Engineer: How can a small helical protein grip a surface where exposed aromatic and aliphatic side chains lie among acidic ones? It must cover the greasy parts without stranding a charge. The target is the tRNA threonylcarbamoyladenosine biosynthesis protein TsaE from Candidatus Endolissoclinum faulkneri.

Target sequence: MLKYVLLDNLNATQNLASFLAKRATIGMAILLKGSLGAGKTELSRAFVRAWLNEPNAEVPSPSFTMVQFYESTRGTVCHCDLYYLSNPGQIDGLGLEEAFDESIVLVEWPDQLGMHIPFNRLELTLEVCDSCEWRIANLIPYGTWINHFSDLNKLFLDF

Starting 64-residue minibinder: NMTKEEIKALIEKNKKFLEAFEMKLEVYLNNGLDAEHKKVKAITKKIRESKERLAELYEELKKV

Predicted structure:
């Protein structure tokens, strides 16, 4: 099974985000891993724009606010960034348990979730090439994301 | 100079990229692109560079 999707330009990141947005349903989460500058926010922004079908939507980084909601007739996306989380107790105040049940949740820096990691998740790790702007994405599905696994194989083959 | 741990991390990262590049080459070839195609040339160059980088990193690891 191919585990790594090559992202050789911004279009590839947008195509991955669109692929996921077409398949995501309420109750699913995407956990975005990777270092600063790996492209997590760019992928999150592309996902939200694809979900809303609004290619120019304002999707500010939620690093300081931690959580942003995007409502539509398809359902709500919750974009969460835990980079600045200083105290695990702060998690309880963010409303993530309800968000995981009632929306699609994108979490940047998900190691901060601890025991709050949802079962129904896609773990997506971005890494940047040493000598170029190319990236790879590693995709590990859990829960209902597994049902889309053959579609993920087509993504790997078509990229 | 890099520590042993830093070199090992770079080795693992470069192995992941090499795997991704080799799979992409396979996809291109299976879709009928030949060796002279721009995309095939670019990815073949990346594969070669990645293998050379890994060799360098393994030599660096021996010195630390």

Analyst: All structures and binding outcomes here are computed, not measured. The binder's first helix lies across the target's strands and loops, while its second reaches target W134. Substitutions always refer to the binder.

Engineer: What does F17Y+E19K+F21H do? F17 rests against target E127, V128, C129, R135 and I136, E19 against Y4, and F21 against L6 and W134.

Analyst: It is predicted to weaken binding, so the starting design stays. No reliable bound arrangement emerges. Making two contacting rings more polar may be costly, but the three substitutions cannot be separated.

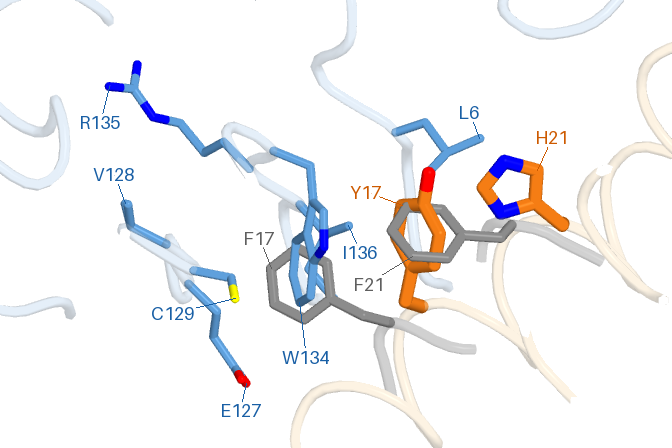
F17Y and F21H near target L6, W134 and I136, with old side chains gray, new ones orange and target residues blue. The close-ups each come from a single predicted structure, whose polar contacts are dashed; a bond that most other predictions lack is treated as absent in the text.

Engineer: And F21Y alone, at the ring touching target L6 and W134?

Analyst: The modelled interface improves, making this the working design. Tyrosine keeps both partners. It preserves the flat ring, though the contacts do not explain what its hydroxyl adds.

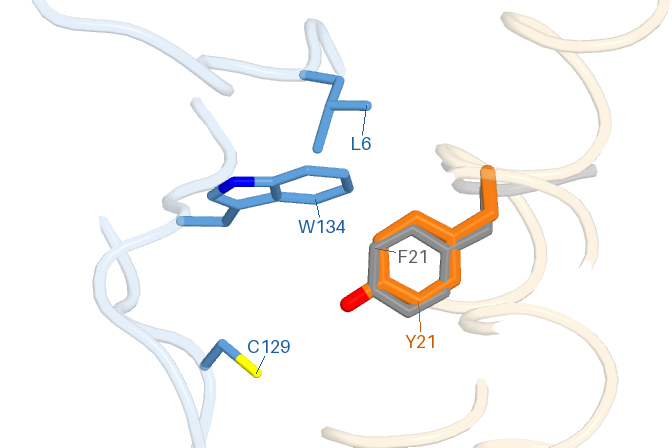
F21Y beside target L6, C129 and W134.

Engineer: In L10I+K16Y, L10 only grazes target D130, while K16 touches Y4 and I136 and forms a salt bridge with E127.

Analyst: This mutant is inferior by the score and is dropped. I10 still grazes D130, and Y16 touches all three of lysine's partners but cannot form the salt bridge. Losing that charge pair is a plausible cause.

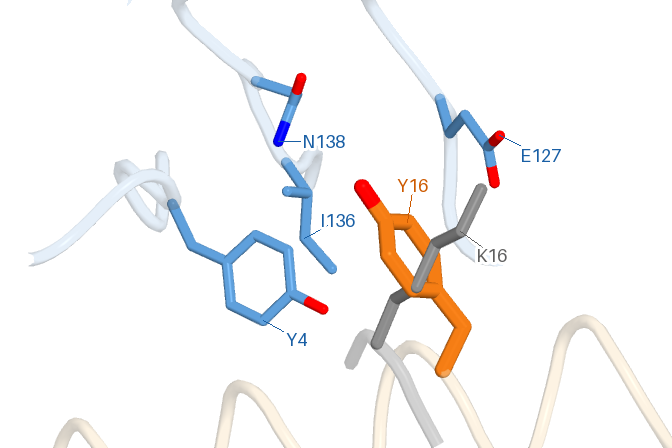
K16Y with target Y4, E127 and I136.

Engineer: What about Y21L, replacing the ring against target L6 and W134?

Analyst: It is predicted to diminish binding, so tyrosine stays. Leucine reaches both partners, but binder F17 trades its contacts with E127, V128 and R135 for W134. The ring at 21 may help hold its neighbor in place.

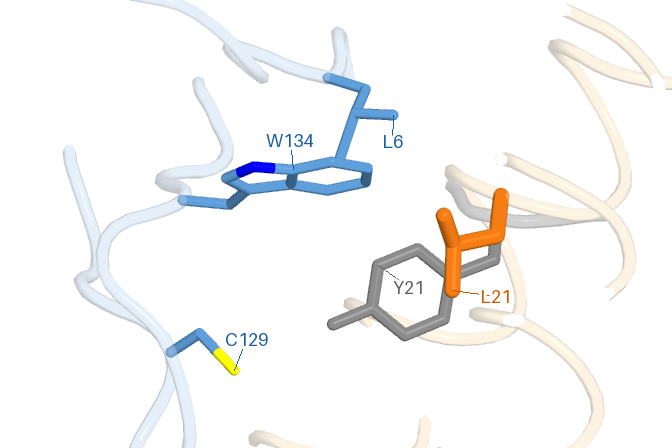
Y21L near target L6 and W134.

Engineer: Consider F17L+V27S+K39L. F17 occupies its patch around target C129 and I136, V27 now touches F156, and K39 brushes F159.

Analyst: The modelled interface deteriorates sharply, and none is kept. With no dependable placement, I can only suspect that shrinking F17 and making position 27 polar sacrifices hydrophobic packing.

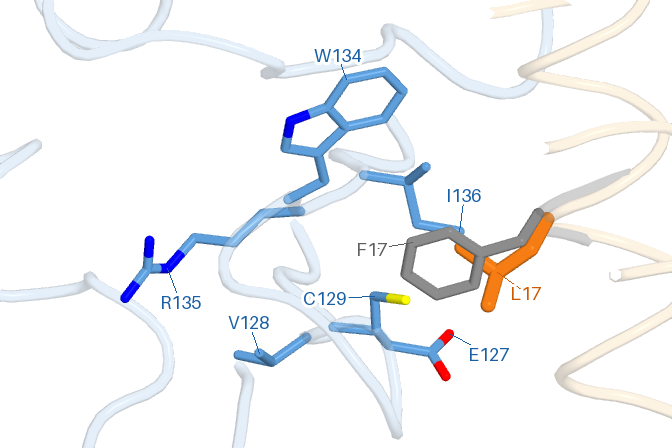
F17L laid onto the earlier design's pose, near target C129, R135 and I136.

Engineer: How does A20P+V27A fare? A20 lightly touches target Y4, L6 and I136, and V27 meets F156.

Analyst: It is far inferior by the score and is discarded. Its docking is uncertain. Proline lacks the backbone hydrogen that a helix needs, so it may distort the main binding helix.

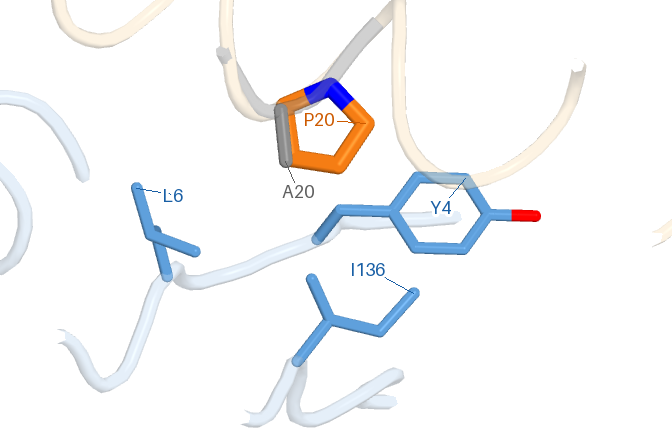
A20P facing target Y4, L6 and I136.

Engineer: Take F17Y+A20F+Y28M. F17 has its five target partners, A20 skims Y4, L6 and I136, and Y28 skims D8.

Analyst: This is predicted to weaken binding greatly, leaving the working design unchanged. No convincing complex forms in the model. Phenylalanine might crowd the space above A20, although either other substitution could contribute.

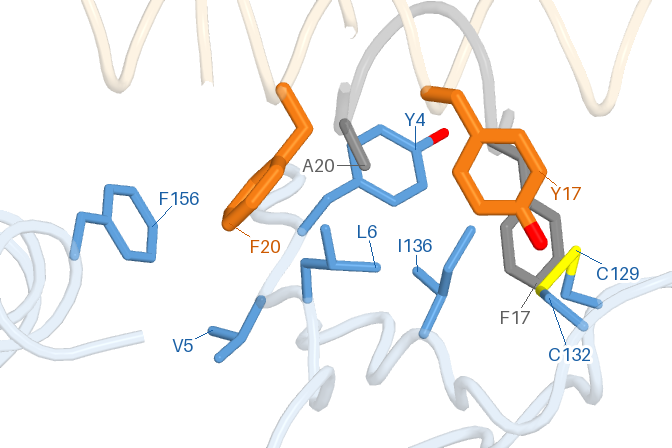
F17Y and A20F near target Y4, L6, C129 and I136.

Engineer: And F17Q+V27L+I43L? F17 sits by target C129 and I136, V27 by F156, and I43 by W134.

Analyst: Again the modelled interface deteriorates badly, with no trustworthy pose, and the mutant is set aside. A polar amide probably suits F17's patch poorly, but that substitution is not isolated.

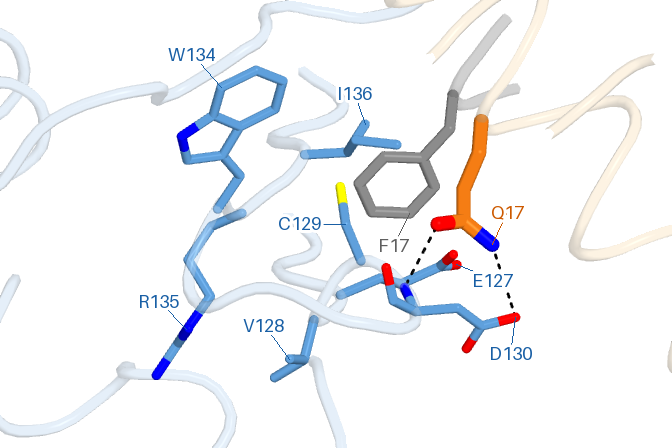
F17Q among target E127, C129, R135 and I136.

Engineer: What happens with Y21W, where tyrosine contacts target L6 and W134?

Analyst: Tryptophan is predicted to diminish binding severely, so Y21 remains. The model cannot place the binder with confidence. Aromaticity alone seems insufficient, and the double ring may be too large.

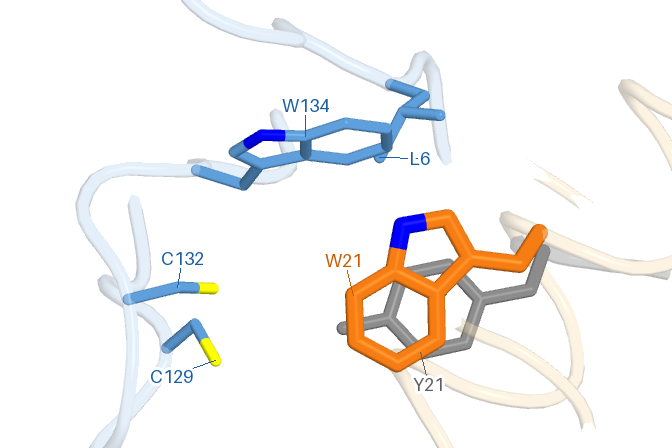
Y21W beside target L6, C129 and W134.

Engineer: In K16R+K24R, K16 pairs with target E127 and touches Y4 and I136. K24 touches L6 and hydrogen-bonds to the backbone of F156 and D158.

Analyst: The pair is predicted to strengthen binding and joins the working design. R16 retains Y4 and the E127 salt bridge. R24 packs against L6 and F156, bonds to the L6 backbone and gains a salt bridge with D8. Arginine's broad charged group may suit these multiple partners, though the credit belongs to the pair.

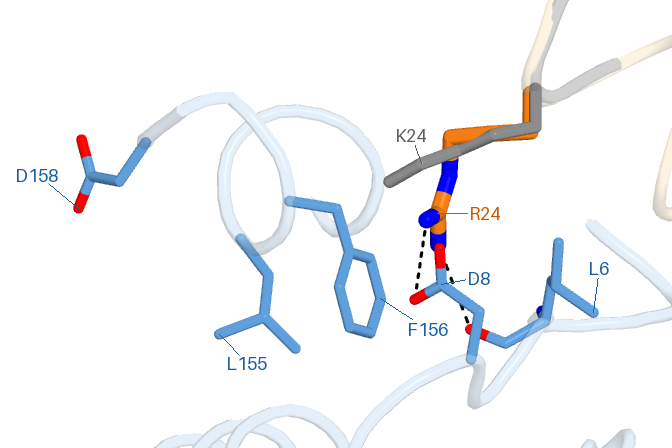
K24R with target L6, D8 and F156.

Engineer: What about S50K? S50, on the second helix, has no lasting target contact.

Analyst: By the score it is inferior, and serine stays. K50 does form a salt bridge with target D130, so the contacts leave the loss unexplained. An added charge pair need not be a net gain.

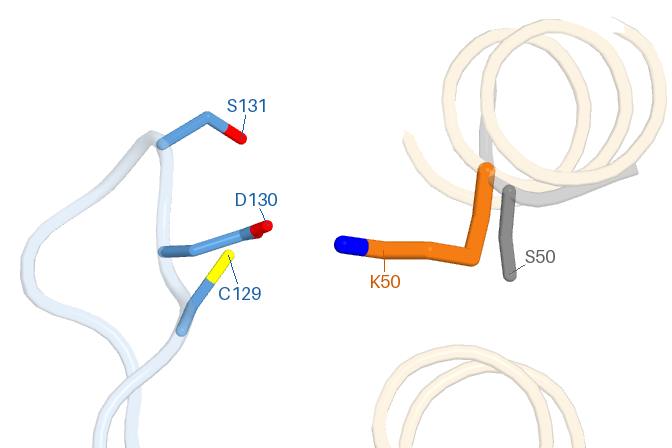
S50K near target D130 and S131.

Engineer: For V27A+K46E, V27 currently contacts target L157, and K46 lies against W134.

Analyst: Predicted binding is essentially unchanged, and neither is adopted. A27 hardly reaches L157, E46 still meets W134, and binder A42 gains W134 while R24 loses F156. Position 46 may pack through its carbon chain, whatever its charge.

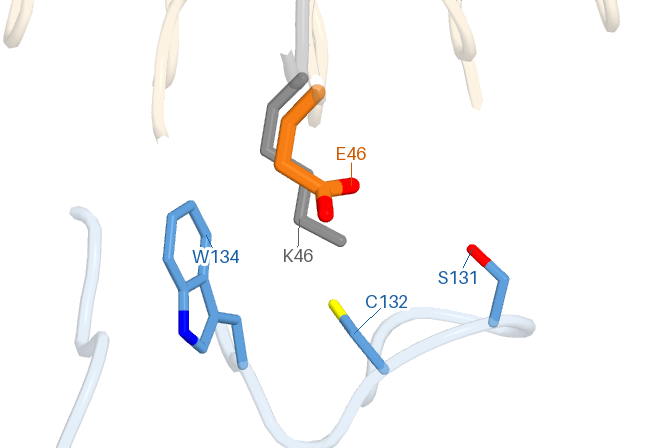
K46E beside target C132 and W134.

Engineer: And N1S+L10A? N1 makes no steady contact, and L10 just brushes target D130.

Analyst: The score is about level, so the working design stands. Neither new residue holds a target contact, suggesting that these positions contribute little.

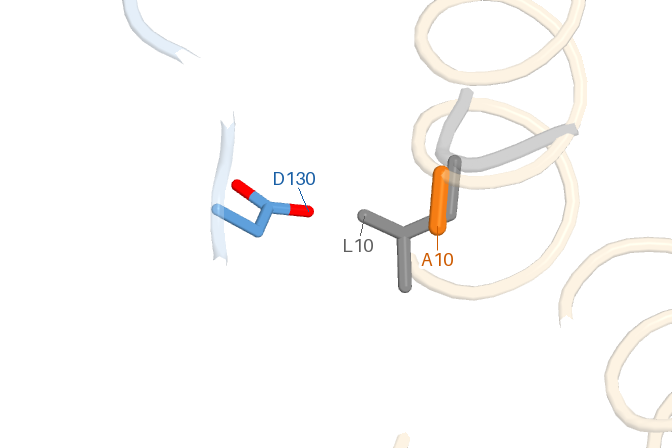
L10A near target D130.

Engineer: In E22Q+M23N+A42Q, E22 and A42 lack steady contacts, and M23 grazes target Y4.

Analyst: This mutant is superior by the score, and all three carry forward. Q22 stays uninvolved, N23 grazes target K3, and Q42 packs against W134. Covering that ring may help, as may removing a negative charge near an acidic surface.

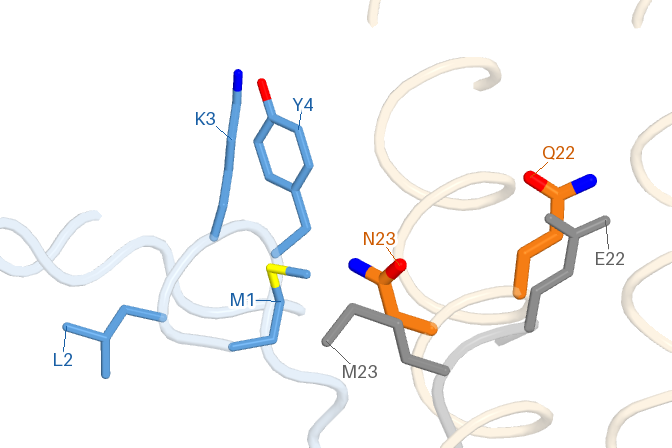
M23N and E22Q near target L2, K3 and Y4.

Engineer: How about K13W+Y21M? K13 bonds to the target's V128 backbone and pairs with D130, while Y21 touches L6 and W134.

Analyst: It is predicted to weaken binding substantially and is not retained. W13 hydrogen-bonds to E127 and touches V128 and C129, but the salt bridge is gone. M21 loses W134, and binder F17 changes partners as it does with Y21L. Both substitutions may hurt.

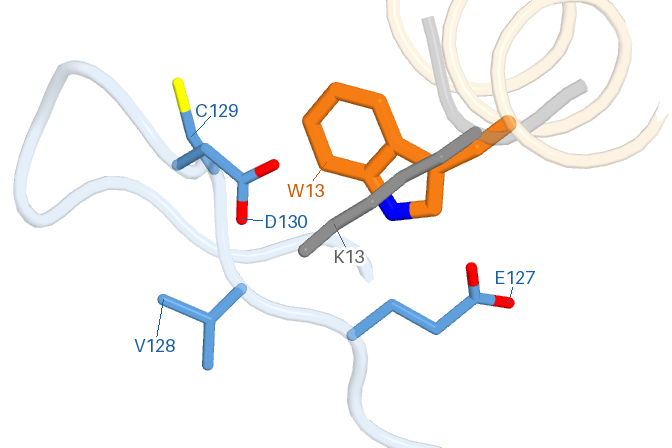
K13W against target E127, V128, C129 and D130.

Engineer: What does E19W+V27F do? E19 touches target Y4, and V27 now touches N153 and L157.

Analyst: Together they are predicted to boost binding, and they enter the working design. W19 spans target K3 and Y4, while F27 adds F156 to valine's partners. The larger rings probably bury more surface, though their shares are unknown.

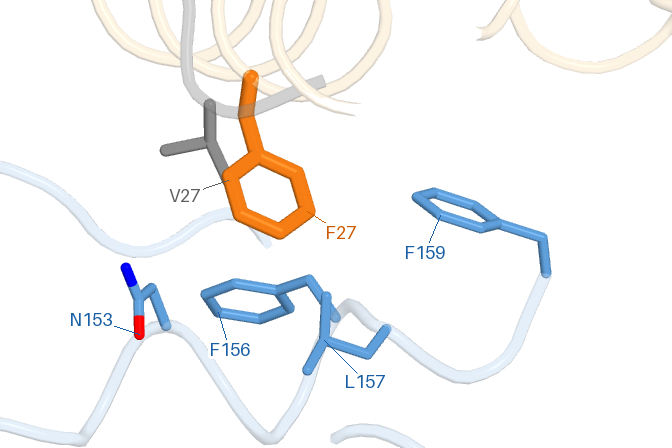
V27F among target N153, F156 and L157.

Engineer: And R24M+F27V? R24 engages target L6, F156 and D8, and F27 covers N153, F156 and L157.

Analyst: The modelled interface deteriorates, so both original residues stay. M24 keeps the packing but loses the backbone hydrogen bond and D8 salt bridge, and V27 scarcely reaches N153. Either loss could explain the decline.

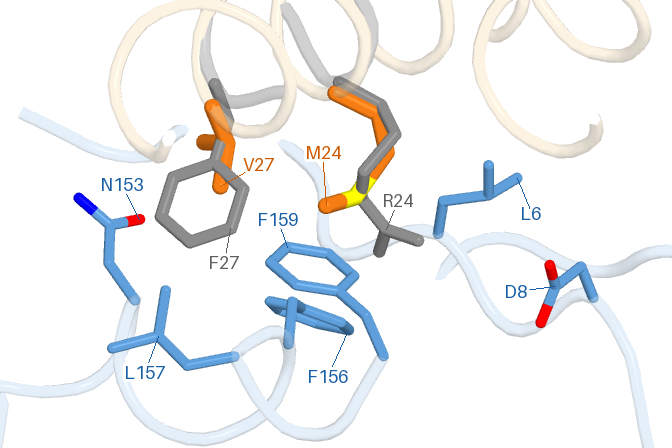
R24M and F27V near target L6, D8, F156 and L157.

Engineer: Which design is best overall?

Analyst: The one carrying K16R+E19W+F21Y+E22Q+M23N+K24R+V27F+A42Q. It is far superior to the start by the score, with a confidently predicted interface.

Final sequence: NMTKEEIKALIEKNKRFLWAYQNRLEFYLNNGLDAEHKKVKQITKKIRESKERLAELYEELKKV

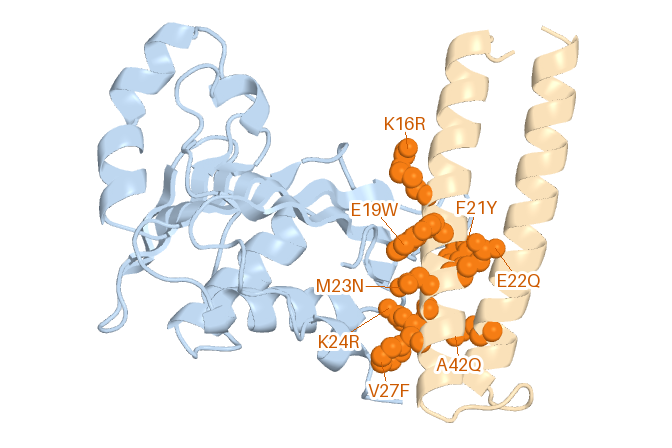
The final complex, with the target pale blue, the binder pale orange and side chains that differ from the start as orange spheres.

Engineer: What does this target want from a binder?

Analyst: The predictions favor a helix with an aromatic core: F17 by target C129 and I136, and tyrosine at 21 against L6 and W134. Further rings at 19 and 27 cover target Y4 and the F156 and L157 patch. Positive side chains at 13, 16 and 24 meet target D130, E127 and D8, while Q42, I43 and K46 on the second helix cover W134.

They disfavor leucine or tryptophan at 21 and lysine at 50. Replacing F17, putting proline or a bulky ring at 20, and removing those three salt bridges also look unfavorable, although that evidence comes only from combined substitutions.